The target was a bacterial DNA primase, or possibly one domain of it, the enzyme that makes the short RNA primers for DNA replication. The site was a patch of strands and loops, with an exposed phenylalanine amid small residues and charged side chains around the rim.

Target sequence: MAHQSHLRPDSARIGTIDFPTVNRAALAALPALLGRWLPDGKKQGHEWVSRNPKRGDRKPGSFSVNLNTGRWADFAEADARGGDVISLAAYLASVTQYEAACELAKMLGLKGGAE

The starting design was an 86-residue helical minibinder: SSARYKLFKKLLKEFRENGGPGPGKGPKKITEKQIEKMANALMKIAKKYEDDPTEEELRKIFEAAIDMLLDYEDANDFIKLLESAA

Backbone model:
């Protein structure tokens, strides 16, 4: 019977990033982030509309990111959707949401963005 | 097609009836014509990039669209977005 004896200090420290704080900061910077991540996109109403760079998408593109909320989807790919900027970054970079949150915190100068 | 329009309509009604967002989320009124326009535009987008989606894939695409619709106060603005992508 295992007492709570296995300690994972690195995992615990990694798990201290505050996703809500990172998402709020990333949302505030979202137009600049999308200019970097989806440079061929354009604003359509409250959305940034682009081709999906992870597949051979064609114009006008089916990838949409709401600039006010960070909710996103590819309307031509059933499993490509998310509710915030961390999940968007994770999708585009093909990394975990934790990894995306760390990178965003670093880019935005936030606590928990390790060097 | 008529079957796919009915699926979108069914999903939208179930979402709104089954504890979807409370007051102040999403359009206050969505007409039958607006539902038809959204479903048709989504089908055009989906067919543009792949052969016919499976029923499960189509359901997921419609659910994603419904989630995004909730960020809009006017369904016509969301319809305009979808039609421009179609």
């Amino acid at each position: 019977m295992a007492h709570q004896s296995h300690l994972r200090p690195d995992s615990a420290r990694i798990g201290t990033i505050d996703f809500p704080t990172v998402n709020r900061a990333a949302l505030a910077a979202l137009p600049a982030l999308l200019g970097r991540w989806l440079p061929d996109g354009k604003k359509q109403g409250h959305e940034w509309v682009s081709r999906n760079p992870k597949r051979g998408d064609r114009k006008p593109g089916s990838f949409s990111v709401n600039l006010n909320t960070g909710r996103w989807a590819d309307f031509a790919e059933a499993d490509a959707r998310g509710g915030d900027v961390i999940s968007l970054a994770a999708y585009l970079a093909s990394v975990t949401q934790y990894e995306a949150a760390c990178e965003l915190a670093k880019m935005l100068g936030l606590k928990g963005g390790a060097e | 097609s008529s079957a796919r329009y009915k699926l979108f309509k069914k999903l939208l009604k179930e979402f709104r009836e089954n504890g979807g967002p409370g007051p102040g989320k999403g359009p206050k009124k969505i007409t039958e014509k607006q539902i038809e326009k959204m479903a048709n535009a989504l089908m055009k987008i989906a067919k543009k990039y792949e052969d016919d989606p499976t029923e499960e894939e189509l359901r997921k695409i419609f659910e994603a669209a419904i989630d995004m619709l909730l960020d809009y106060e006017d369904a016509n603005d969301f319809i305009k977005l979808l039609e421009s992508a179609a």

The binder's second, third and fourth helices gathered Leu42, Ile45, Ala65, Met68, Phe78 and Leu82 around the target's Phe75. Charged residues on the third helix paired with the target's Arg71, Asp79 and Arg81.

Nothing was measured, so all structures and effects on binding here are computed predictions. Each variant added one mutation to the current lead, initially the starting design, and replaced that lead only by scoring above it.

## Variant 1: L82R

L82R, in the binder's fourth helix, scored far below the starting design. Leu82 had rested against the target's Phe75. Arginine still touched that ring, and added a salt bridge to the target's Glu47 and a hydrogen bond to its Ser64. Elsewhere, binder Ala64 gained contact with Phe75 as Leu42 lost it, and binder Tyr49 let go of the target's Asp57. Placing a charge in the hydrophobic cluster probably cost more than the new bonds returned.

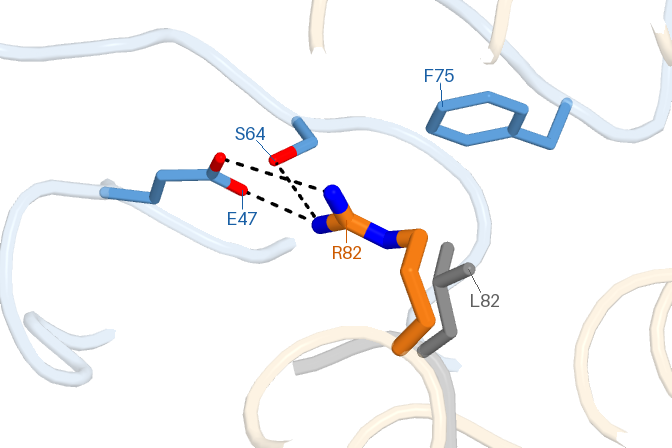
L82R, with the old side chain in gray, the new one in orange and the target's Glu47, Ser64 and Phe75 in blue. Here and below, any dashes link polar atoms that lie close in one sampled model; the text follows the consensus of the predictions, so the two can differ.

## Variant 2: D71N

With D71N in the third helix, the design scored far below the current lead. Binder Asp71 had hydrogen-bonded to the target's Thr69 and formed a salt bridge with its Arg71, whereas the variant could not be placed reliably on the target. Asparagine has nearly the same shape but is neutral, which suggests that the negative charge mattered.

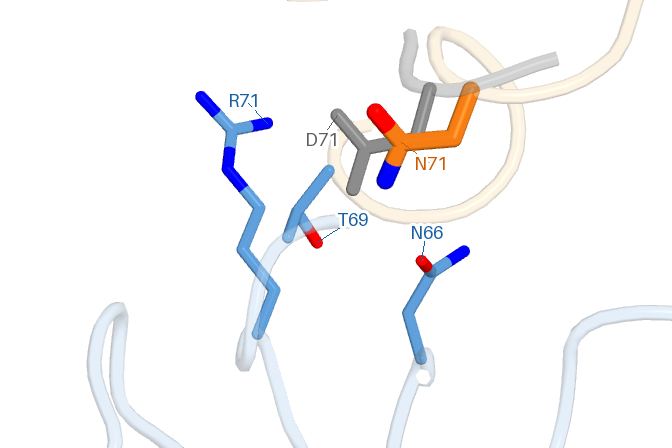
D71N beside the target's Asn66, Thr69 and Arg71.

## Variant 3: K48M

The second-helix mutation K48M scored about level with the current lead and was not kept. Binder Lys48 had made a backbone hydrogen bond with the target's Arg58, while methionine found no lasting partner. Meanwhile, binder Asp71 gained a hydrogen bond to the target's Asn66, and binder Ala85 reached its Gly61. Either these changes offset the loss or the original contact contributed little.

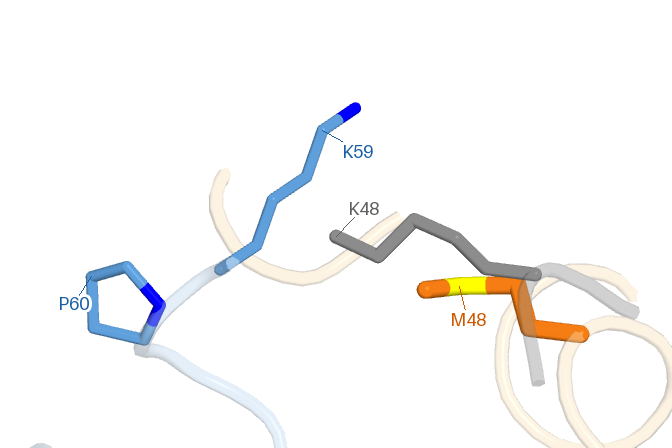
K48M near the target's Lys59 and Pro60.

## Variant 4: P53Y

P53Y, in the loop between the second and third helices, scored above the current lead. Binder Pro53 had made no consistent contact, but tyrosine hydrogen-bonded to the backbone of the target's Ala76. Binder Tyr49 lost its hydrogen bond to the target's Asp57, and binder Ile61 drew away from its Ala78. A long side chain with a polar tip apparently bridged a gap that proline could not. This variant became the current lead.

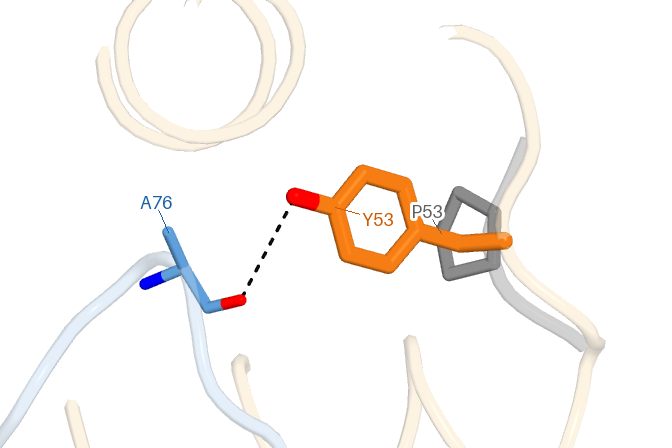
P53Y with the target's Ala76.

## Variant 5: Y49W

Enlarging an aromatic residue on the second helix, Y49W, put the design far below the current lead. Binder Tyr49 had lain against the target's Asp57, Ser62 and Ala76. With tryptophan, no dependable arrangement of the complex emerged. Its double ring may have been too broad for this niche, and it lacks tyrosine's hydroxyl.

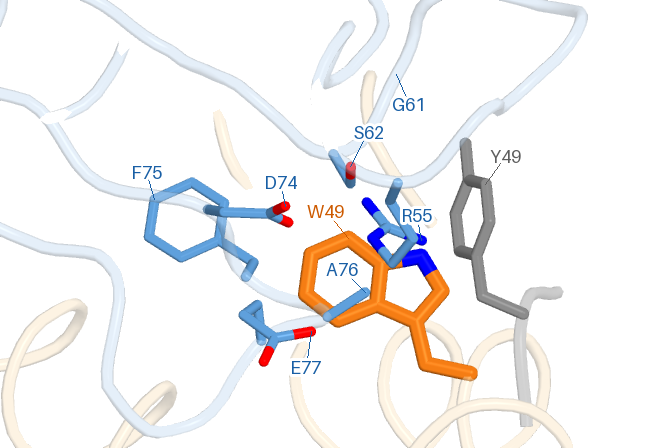
Y49W laid onto the earlier design's pose, among target residues including Arg55, Ser62, Phe75 and Ala76.

## Variant 6: L82Y

The variant carrying L82Y scored far below the current lead. Binder Leu82 had been in contact with the target's Phe75, and with tyrosine there the binder's whole placement became uncertain. Tyrosine and arginine are both larger and more polar than leucine, so this position seemed to suit a compact, nonpolar side chain.

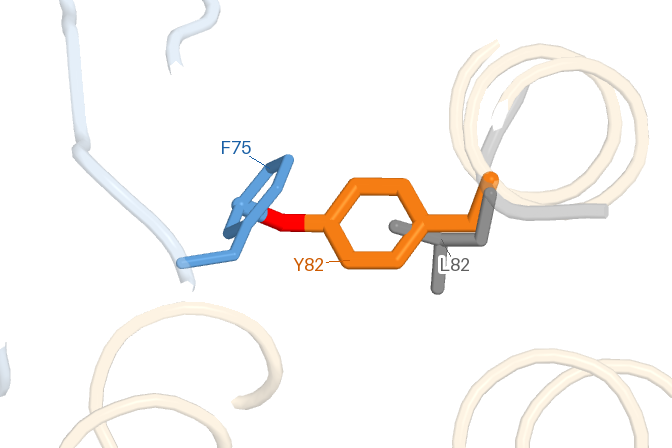
L82Y next to the target's Phe75.

## Variant 7: Y49K

Y49K scored below the current lead. Where the binder's tyrosine had sat against the target's Asp57, Ser62 and Ala76, lysine only grazed Ala76 and Glu77, although binder Ile61 regained the target's Ala78. The nearby acidic residues yielded no salt bridge, and a thin, flexible chain was probably a poor substitute for the ring's flat surface.

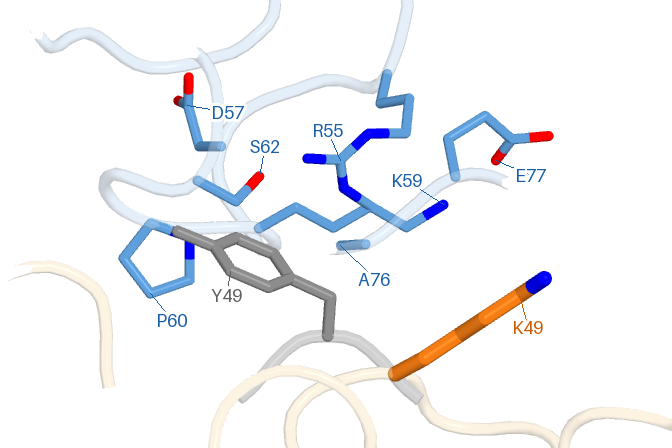
Y49K among target residues including Asp57, Ser62, Ala76 and Glu77.

## Variant 8: I45L

An exchange of isomers in the second helix, I45L, scored far below the current lead. Binder Ile45 had fitted against the target's Ser62 and Phe75. Leucine held neither, and renewed contact between binder Ile61 and the target's Ala78 did not compensate. Leucine branches one carbon farther from the backbone, which likely put its bulk where it could not meet the target.

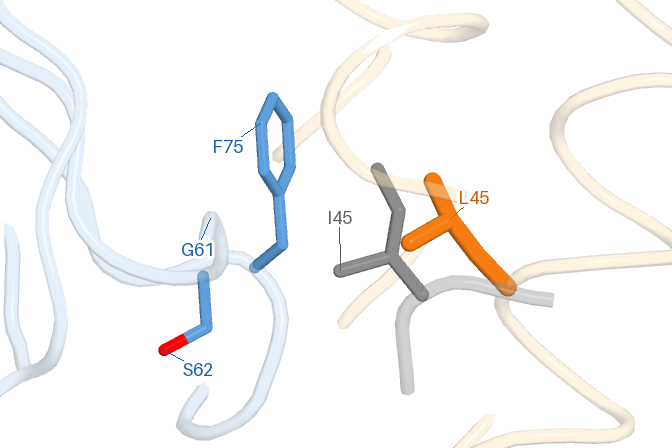
I45L with the target's Gly61, Ser62 and Phe75.

## Variant 9: Y72L

Y72L, in the loop after the third helix, came in far below the current lead. Binder Tyr72 had both leaned on the target's Glu47 and hydrogen-bonded to it, while the variant had no convincing position on the target. Leucine's side chain cannot donate a hydrogen bond to a carboxylate, though the loss of the ring may also have mattered.

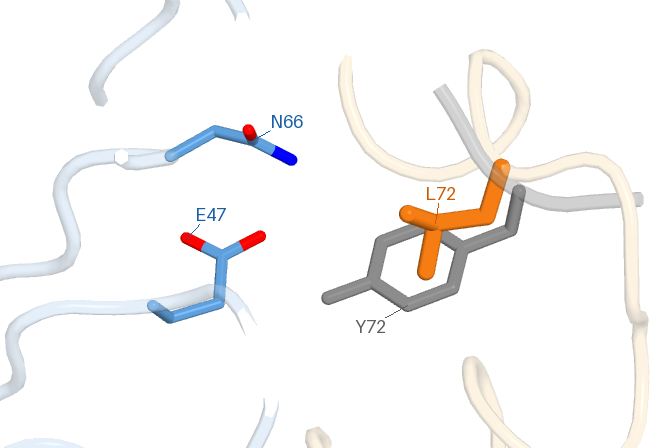
Y72L superimposed on the earlier design's pose, with the target's Glu47 and Asn66.

## Variant 10: E57R

Reversing a charge early in the third helix, E57R, gave a variant that scored below the current lead. Binder Glu57 had rested on the target's Ala78, whereas arginine merely brushed its Ala76 and Glu77. Binder Tyr53 also lost its hydrogen bond to the target's Ala76, and binder Ile45 its contact with the target's Ser62. The longer side chain may have unsettled the fit along this loop.

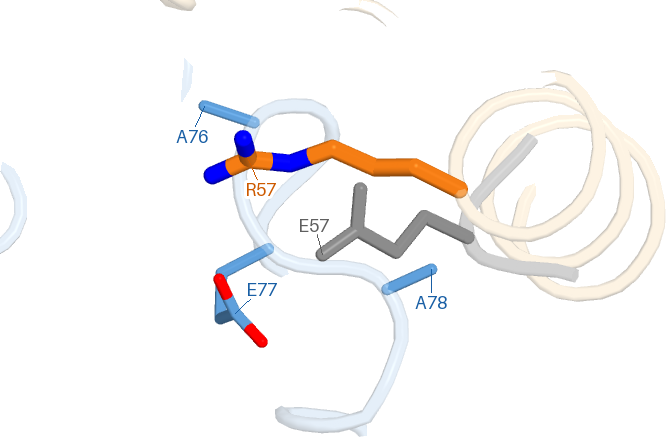
E57R beside the target's Ala76, Glu77 and Ala78.

## Variant 11: D67Y

D67Y, farther along the third helix, scored far below the current lead. Binder Asp67 had formed a salt bridge with the target's Arg81 and a backbone hydrogen bond with its Arg71. After the mutation, the complex could not be predicted with confidence. A small acid plausibly suited this arginine-lined edge much better than a bulky, neutral ring.

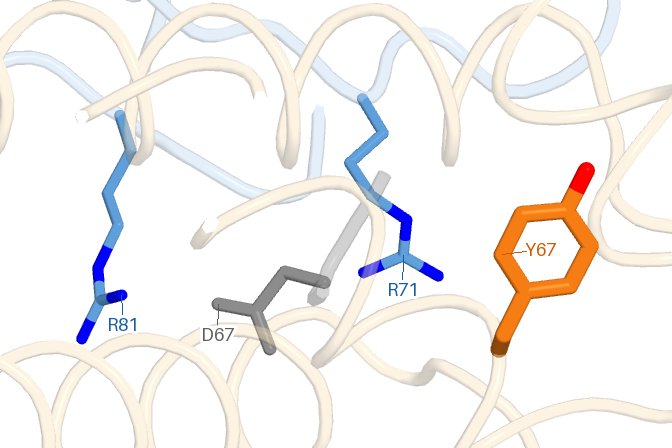
D67Y laid onto the earlier design's pose, with the target's Arg71 and Arg81.

## Variant 12: P21F

With P21F, in a loop away from the interface, the design scored above the current lead. Neither proline nor phenylalanine made lasting contact with the target, and the only gain was a hydrogen bond from binder Tyr49 to the backbone of the target's Lys59. The contacts did not explain how this arose, though an effect on the binder's own fold is possible. The variant became the current lead, carrying both P53Y and P21F.

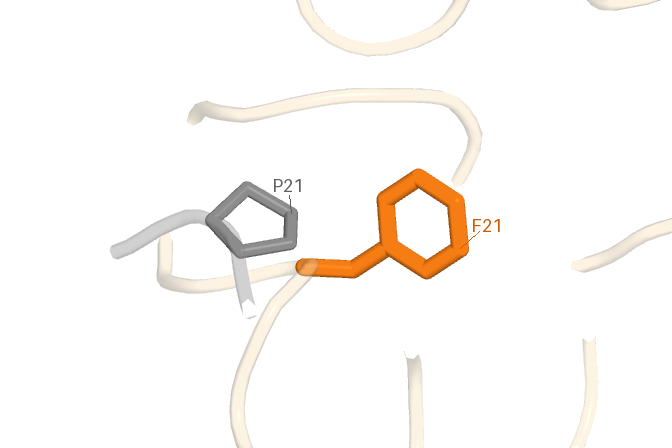
P21F, with no target residue near enough to be drawn.

## Variant 13: I61L

The third-helix mutation I61L scored far below the new lead. Binder Ile61 had pressed against the target's Phe75 and Ala76. Leucine kept both and extended to Glu77 and Ala78, while binder Lys60 gained a backbone hydrogen bond with the target's Arg81. These contacts did not account for the drop, a reminder that touching more of the target need not improve predicted binding.

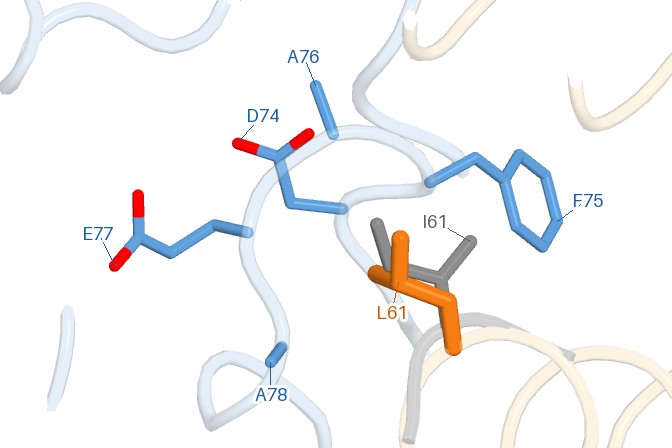
I61L against the target's residues Asp74 to Ala78.

## Variant 14: E63R

E63R, on the same helix, left the design far below the current lead. Both the old and new side chains only skimmed the target's Arg81. However, the binder's Ile61, Ala65 and Met68 lost contact with the target's Ala76, Phe75 and Arg71, respectively. Repulsion between the new arginine and Arg81 may have nudged the helix out of place.

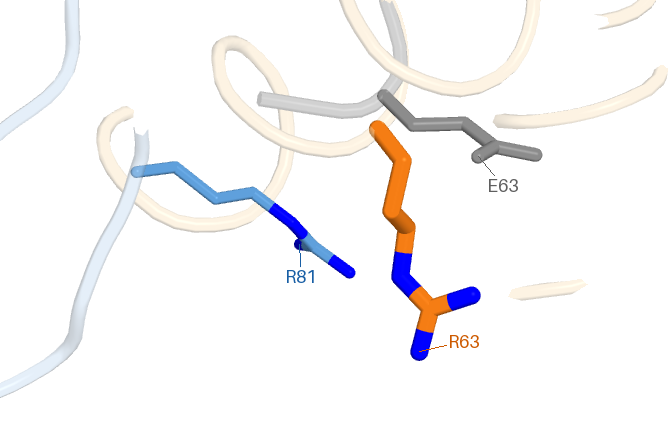
E63R near the target's Arg81.

## Variant 15: I61N

The polar substitution I61N scored far below the current lead. Isoleucine's nonpolar contacts with the target's Phe75 and Ala76 gave way to hydrogen bonds with the backbone of Phe75 and Ala78. Binder Leu81 also reached Phe75, while binder Ile45 lost the target's Ser62. An amide must shed water to make such bonds, so they probably could not repay the lost packing.

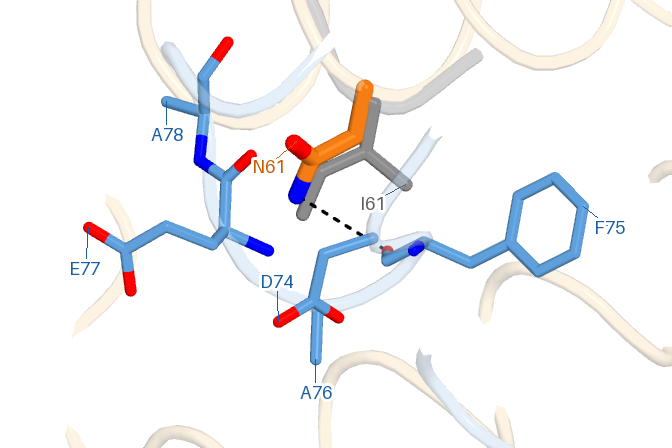
I61N with target residues including Phe75, Ala76 and Ala78.

## Variant 16: I61V

Trimming the same side chain with I61V also scored far below the current lead. Valine stayed on the target's Phe75 but touched its Ala78 in place of Ala76. Valine retains isoleucine's branching and leucine its volume, yet neither sufficed, suggesting that binder position 61 depended on both.

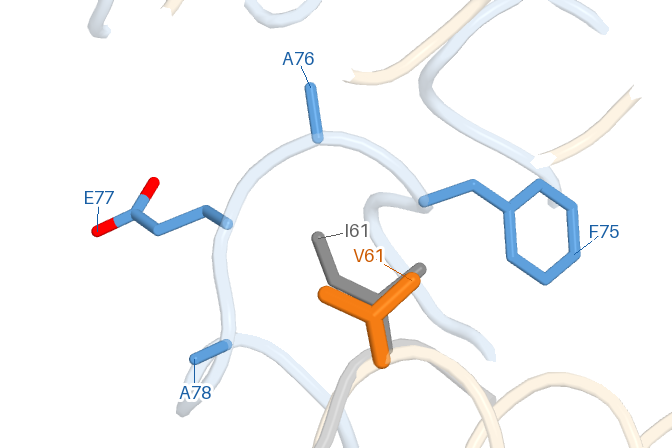
I61V beside the target's Phe75, Ala76, Glu77 and Ala78.

## Variant 17: Y53F

Y53F scored below the current lead. Binder Tyr53 had hydrogen-bonded to the backbone of the target's Ala76, which phenylalanine scarcely reached. Because the two side chains differ only by a hydroxyl, this comparison pointed to that group as a contributor to the earlier gain from P53Y.

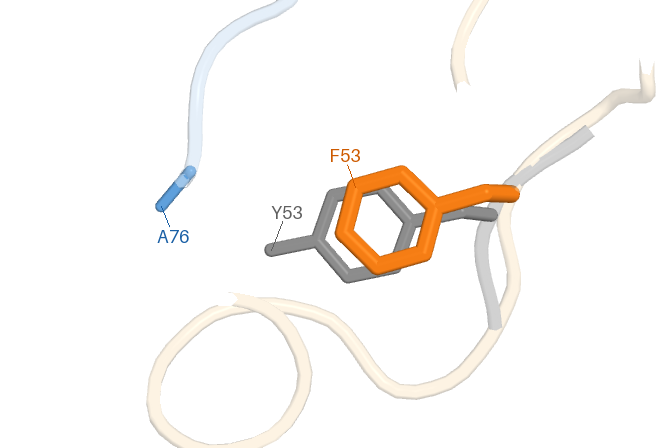
Y53F with the target's Ala76.

## The final design and what the target favored

The best design was variant 12, which combined P53Y and P21F. It scored far above the starting design, and its interface was predicted with confidence.

Final sequence: SSARYKLFKKLLKEFRENGGFGPGKGPKKITEKQIEKMANALMKIAKKYEDDYTEEELRKIFEAAIDMLLDYEDANDFIKLLESAA

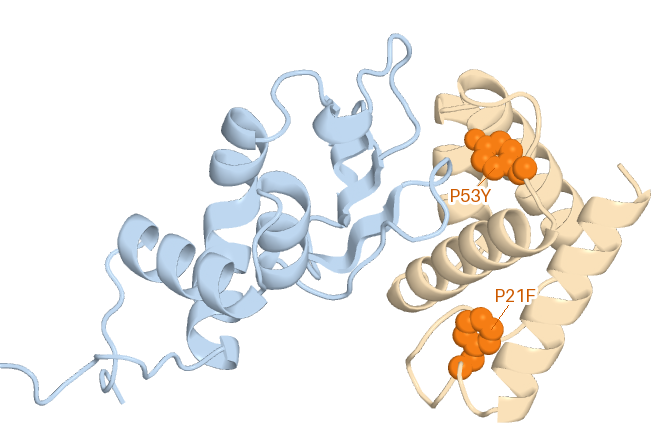
The final complex, with the target in pale blue, the binder in pale orange and the side chains introduced by P21F and P53Y as orange spheres.

The predictions favored a closely fitted hydrophobic cluster around the target's Phe75, built from the binder's Leu42, Ile45, Ile61, Ala65, Met68, Phe78 and Leu82. Where this cluster was probed, isoleucine was preferred at 45 and 61 even over its closest relatives, and leucine at 82 over larger, more polar residues.

Around that core, they favored tyrosines at binder positions 49, 53 and 72, which hydrogen-bonded respectively to the target's backbone at Lys59 and Pro60, its backbone at Ala76, and its Glu47. Facing the target's Arg71 and Arg81, they favored acidic residues at binder positions 63, 67 and 71. Binder position 48 tolerated methionine, and phenylalanine at 21 helped without a direct contact.

The changes to avoid, by these predictions, were reshaping the core side chains or making them polar, replacing the interface tyrosines, and neutralizing or reversing the third helix's target-facing acids, including Glu57. New hydrogen bonds did not rescue a variant that gave up a well-fitted hydrophobic residue to make them.